The target is a bacterial protein containing the N-terminal domain of the GTP-binding protein TrmE. Its binding site spans a sheet of mixed hydrophobic and polar residues, the surrounding loops and neighboring helices.

Target sequence: MNDLDTIASISTAIGMGAIGIIRVSGDRAIEIVDKIFKTSSKKTLIDMSTHTIHYGHIVDQNNEVIDEVLVMLMKAPRTFTREDVVEINCHGGIVPMELILMNIIKNGARIAERGEFTKRAFLNGRIDLSQVEAVMDIIEAKTELSLKQAIKSWN

The starting design was a two-helix minibinder of 65 residues: SEKEEVLKMINKILKAKLENLKQSLKDLKEKAKSEEEFEEYVAFFADQVQSAMDFASLAFKYIKQ

The predicted pose of the binder on its target:
């Protein structure tokens, strides 16, 4: 385990009205995001239950709000990388997303290489590349079903 | 209310993740020209799939509370 090996990346294309998605994985993922995430709760992310979504705001170093966000908290080892994973989902625009990423990097994360999250999953949990398309088709179908169920429940 | 705002954000994020999945799959099919490029595009697509599955699972849990 390497405490200098916490990675972060932007996981979405930026466009008009797009949602920004930033993922952080590693030993310091929760600590780093907790420093910049403000919520109405009195609990820190470290003290919150794993596999939960939290509403709040990301702030800059002057404590000024950058964006309104949903933070997904997923604690090791039951995660894709088998490390602590925090995902920040923001309203976006290229400027807020870049400011959030820069803030995370300043607090100790490294910018991930393309596909590095999946490469860590290979190192920790073995995924056979020859089977990837079949697995992805199944996952895509489940994702669409989950979307329909979420919209149906919302209405 | 906070719950109404969260539900609105969940809907937006699910739609964005689906669009990202579609685009990353299209990129894999159309832009990977070498074995190395293919592996990179597959890894990126797998990242997008996992992000969407994780979000959907946690969002569904939130909605059912």

All structures, and the direction of every change in binding, were computational predictions that no measurement confirmed. Each mutant was made from, and compared with, the best binder so far, called the working design.

The first mutant was E2->G/M9->L/L21->M. Binder E2 had rested on target Y55, M9 had lain across target Y55, E68, V69, L70 and H91, and L21 had no stable partner. The combination was computed to be neutral. L9 kept all but the V69 contact, G2 left Y55, and M21 reached target M136, so small losses and gains may have cancelled. The starting design stayed.

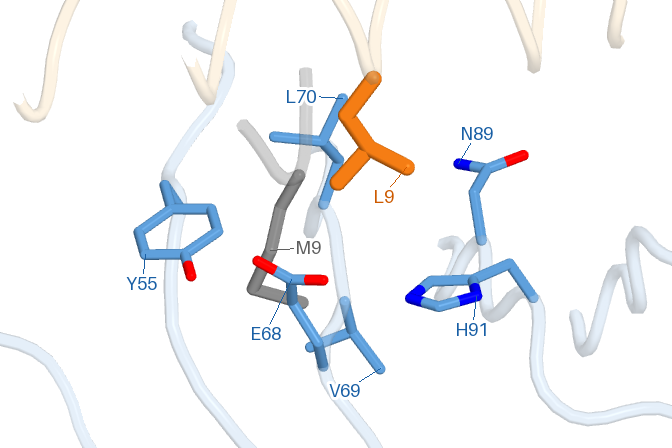
Binder M9->L, with the old side chain gray and the new one orange, beside target Y55, E68, L70 and H91 in blue. In every panel, a dashed line is a polar contact in that particular model; the description keeps to bonds found in a majority of the models.

A59->N changed a helix 2 alanine that made no lasting target contact. It was computed to be unfavorable, and the binder could not be placed reliably. Asparagine suits helices less well than alanine and may have weakened the fold.

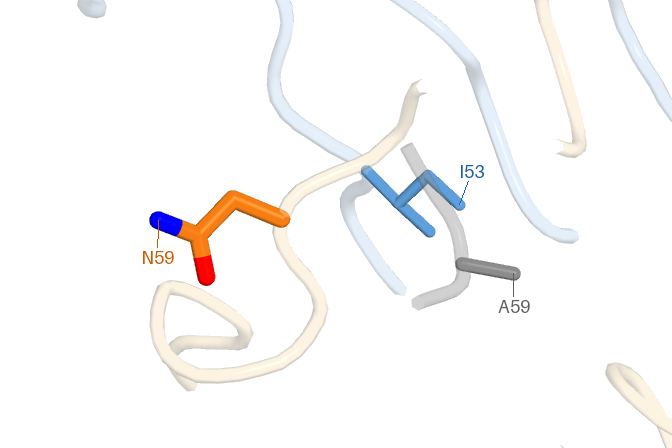
A59->N near target I53, overlaid on the earlier pose.

M53->K also altered a helix 2 residue without a regular partner. This edit was computed to be favorable and entered the working design. The lysine found no stable partner either, so the contacts did not explain the gain.

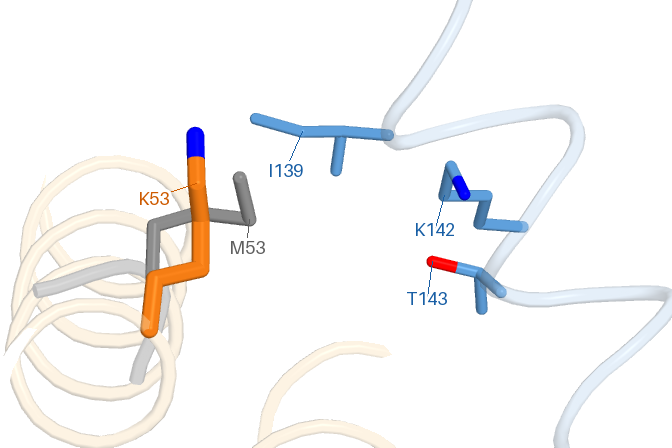
M53->K with target I139, K142 and T143.

In K17->E/Q50->P/L58->Q, the old lysine had touched target I21, formed a salt bridge with E87 and hydrogen-bonded to N89. Q50 had met target F80, and L58 target H51, T52 and M72. The mutant was computed to be strongly unfavorable, with no dependable binding geometry. An acid facing E87, a proline within a helix and a polar group against M72 were all plausible causes.

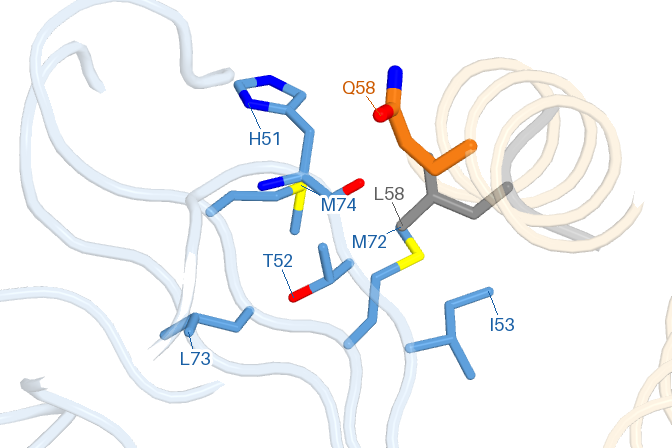
L58->Q with target H51, T52, I53 and M72.

Next came E5->K/K12->L/A46->I. Binder E5 had sat near the like-charged target E68, while K12 had grazed target I19 and H91, and A46 target T118. Computed to be strongly favorable, all three edits were carried forward. K5 formed a salt bridge with E68 and a hydrogen bond to target Y55, L12 brushed target M16 and I19, and I46 settled against target F80 and T118. Relief of charge repulsion and fuller hydrophobic packing probably helped, though their shares could not be separated.

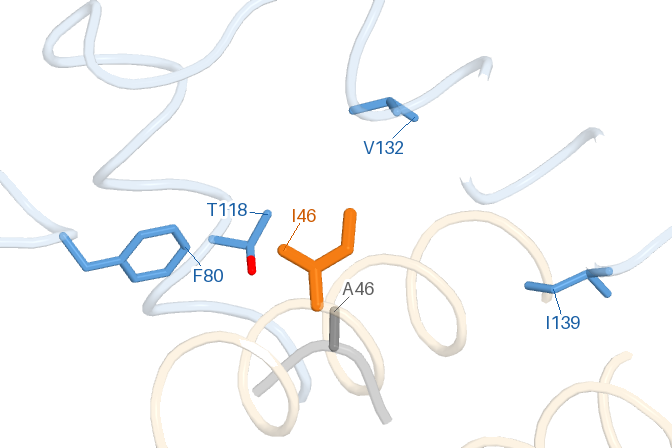
A46->I with target F80, T118, V132 and I139.

I46->L/D47->E/S51->A replaced that isoleucine on F80 and T118, along with two polar residues. D47 had lain against target G115 and F117 and hydrogen-bonded to both the backbone and side chain of T118, and S51 had bonded to target E87. The result was computed to be strongly unfavorable. L46 made only glancing contacts, E47 bonded to the target backbone but lost the T118 side chain, and A51 met target R23. A looser fit around T118 was a likely cause.

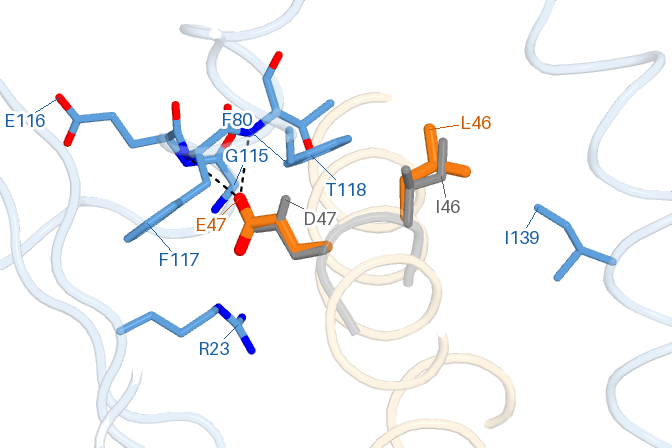
D47->E and I46->L with target F80, G115, F117 and T118.

F38->L replaced a ring that had no persistent target contact, and was computed to be unfavorable. Leucine likewise found no partner, and contacts were even gained elsewhere, so the interface offered no clear explanation.

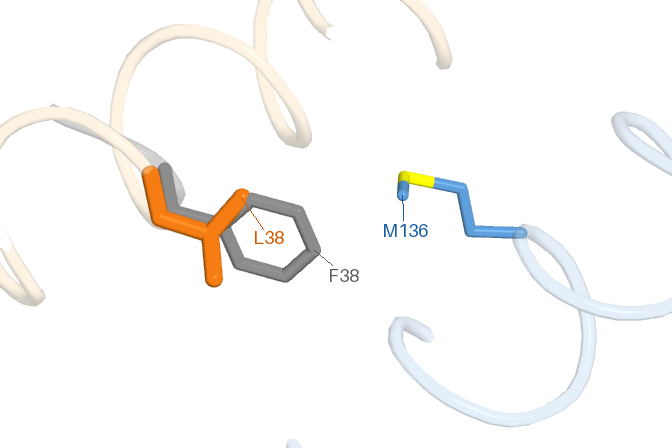
F38->L near target M136.

Before F44->N/Q48->E/S51->A, the phenylalanine had leaned on target R114, the glutamine had skimmed target S11, and the serine had bonded to target E87. This set was computed to be favorable and became the working design. N44 stayed on R114, while E48 formed a salt bridge with target R23 and A51 packed against the same arginine. The new charge pair may have driven the gain. S51->A had now appeared in both a losing and a winning mutant, leaving its own effect unknown.

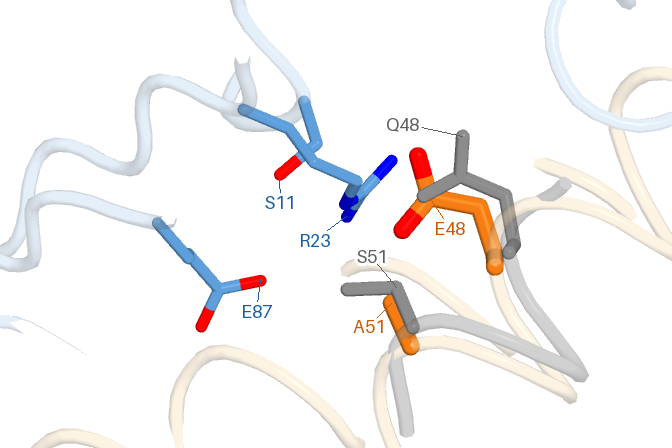
S51->A and Q48->E with target S11, R23 and E87.

F38->Q revisited the phenylalanine, which now rested against target E140. Computed binding was essentially unchanged, and the edit was not kept. Q38 only grazed target M136, suggesting that the ring's contact contributed little in this design.

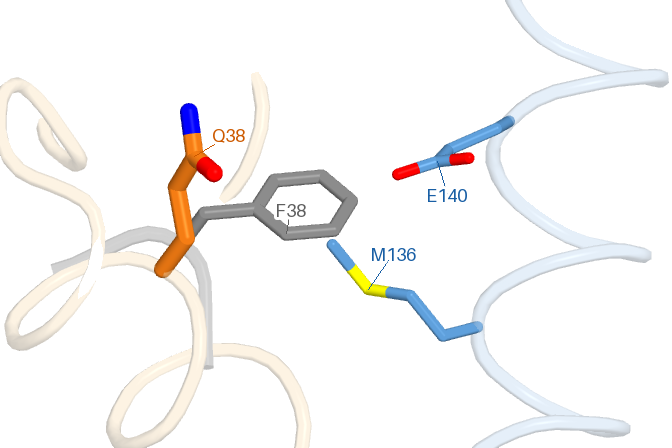
F38->Q with target M136 and E140.

V42->A trimmed a side chain lying on target M136 and I139. It too was computed to be neutral, and valine stayed. Alanine lost both contacts, which were therefore probably dispensable.

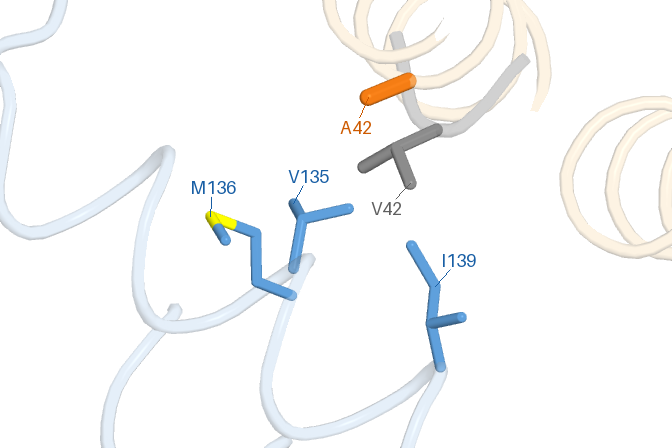
V42->A with target V135, M136 and I139.

I13->T/L58->V/Y62->W involved both helices. I13 had touched target I19, L70 and N89, L58 had covered target H51, T52, I53 and M72, and Y62 had no regular partner. The mutant was computed to be favorable and was adopted. T13 retained only N89, V58 kept all the leucine's partners, and W62 lightly touched I53, while binder K5 lost its salt bridge. Threonine may suit the polar N89, but the contacts did not clearly account for the improvement.

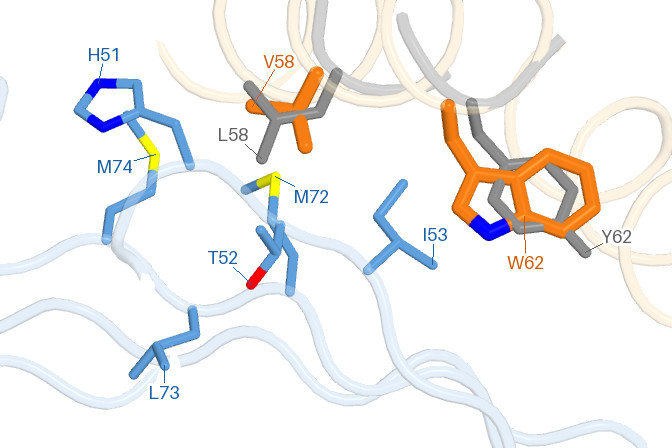
L58->V and Y62->W with target H51, T52, I53 and M72.

F38->K/E40->A/F55->W replaced a ring on target M136 and E140, an acid paired with target R114, and a ring on target I53 and M72. Together they were computed to be unfavorable. W55 added contacts with target E87 and N89, including a hydrogen bond to the latter, but the binder shifted, K38 disengaged and the R114 salt bridge vanished. The lost charge pair or the tryptophan's bulk may have outweighed the new bond.

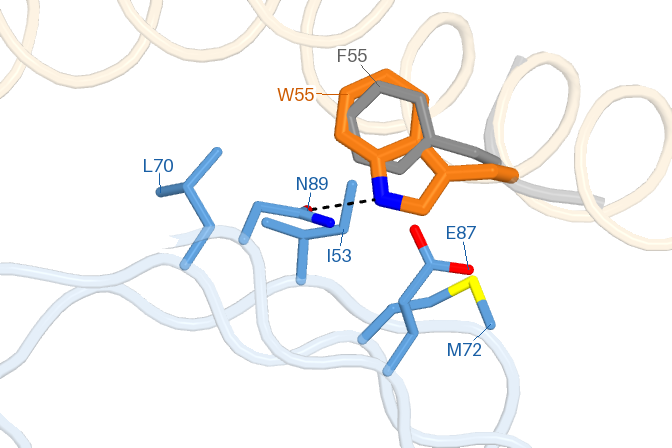
F55->W with target I53, M72, E87 and N89, the old binder overlaid on the new pose.

In K29->L/N44->Y/I46->L, the lysine had lacked a stable partner, the asparagine had touched target R114, and the isoleucine target T118 and V135. The computed effect was unfavorable. Y44 and L46 kept those partners and L29 gained target T143, so the contacts revealed little. Both mutants carrying I46->L had fared poorly, hinting at a preference for isoleucine's shape, although neither isolated it.

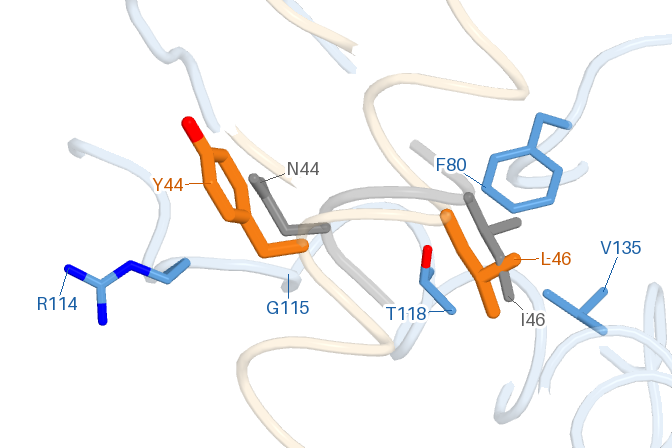
I46->L and N44->Y with target R114, T118 and V135.

K5->I/E40->W/D54->L exchanged charged residues for hydrophobic ones. They had contacted target Y55, R114 and M74, respectively. The exchange was computed to be strongly unfavorable. Those partners remained and L54 added target F80, but the binder moved and the salt bridge to R114 gave way to simple packing. As with E40->A, losing the acid beside that arginine may have been costly.

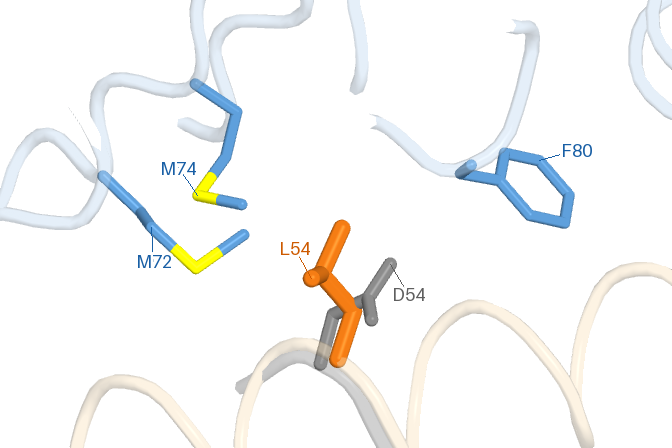
D54->L with target M72, M74 and F80.

T13->V/K17->R/V58->A altered the threonine on target N89, the lysine by target I21, R23 and E87, and the valine on target H51, T52, I53 and M72. This mutant was computed to be strongly unfavorable. In a shifted pose, V13 gained target I19 and R17 kept the E87 salt bridge while bonding to N89, but A58 held only T52. Alanine was probably too small to cover that patch, though the other edits may have contributed.

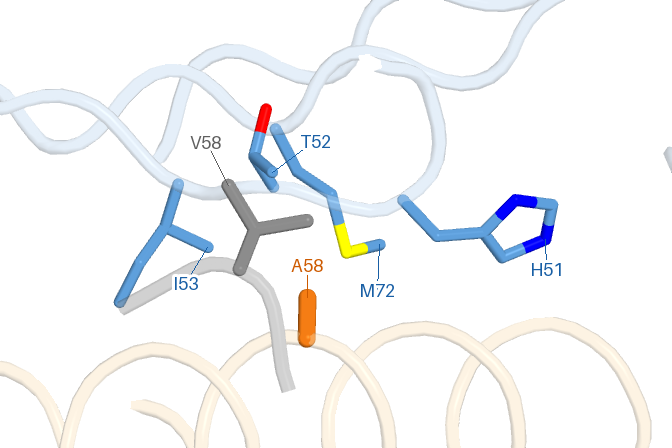
V58->A with target H51, T52, I53 and M72.

K17->A changed only the lysine, which had touched target I21 and paired with E87 while lying near the positive R23. The edit was computed to be neutral and was not retained. A17 scarcely reached I21, and binder K5 regained its salt bridge with target E68. That recovery, or relief of repulsion from R23, may have offset the lost pair.

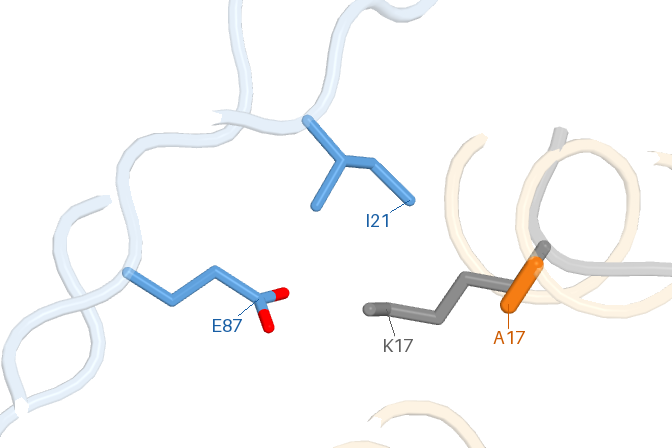
K17->A with target I21 and E87.

L12->F/L28->Y/E39->H put rings in place of residues touching target I19, I139 and M136, respectively. It was computed to be unfavorable. F12 only skimmed target M16, I19 and H91, Y28 stayed on I139, and H39 lost contact. Binder N20 also lost its hydrogen bond to the backbone of target A13, suggesting that the rings fitted less closely.

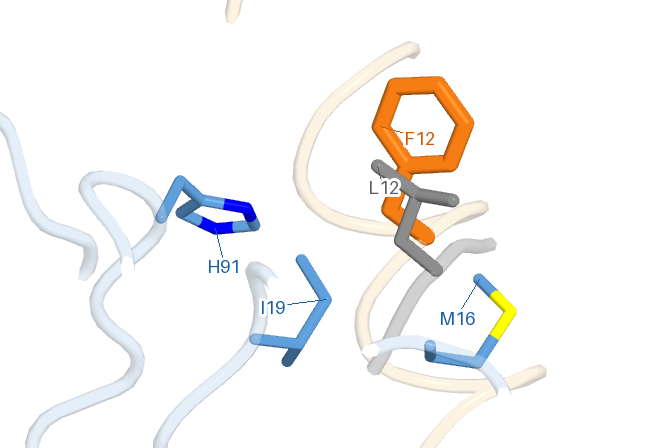
L12->F with target M16, I19 and H91.

The best design overall carried E5->K/K12->L/I13->T/F44->N/A46->I/Q48->E/S51->A/M53->K/L58->V/Y62->W. It was computed to be strongly favorable relative to the start, and its interface was predicted with confidence.

Final sequence: SEKEKVLKMINLTLKAKLENLKQSLKDLKEKAKSEEEFEEYVANFIDEVQAAKDFASVAFKWIKQ

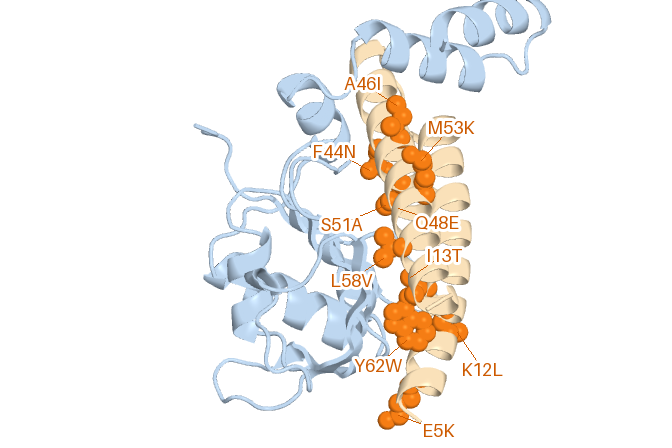
The final complex, with the target pale blue, the binder pale orange and side chains that differ from the start as orange spheres.

The predictions favored a binder whose second helix carried most of the interface, though much of the evidence came from combined edits. Around target T118, they favored a branched hydrophobic isoleucine at binder position 46 and a short, hydrogen-bonding aspartate at 47. Acids at 40 and 48 matched target R114 and R23, while phenylalanine at 55 and a medium-sized aliphatic residue at 58 covered target I53 and M72. On helix 1, the favored design put lysine rather than an acid at 5, near target E68, and a hydrophobic residue at 9, over target Y55 and L70. Lysine at binder position 53 helped for no evident reason, whereas 17 and 42 each tolerated alanine. The predictions argued against asparagine at 59 and leucine at 38 and, less directly, against proline within helix 2, leucine at 46, glutamate at 47, alanine at 58, losing the acid at 40, and adding bulky rings where smaller side chains already fitted.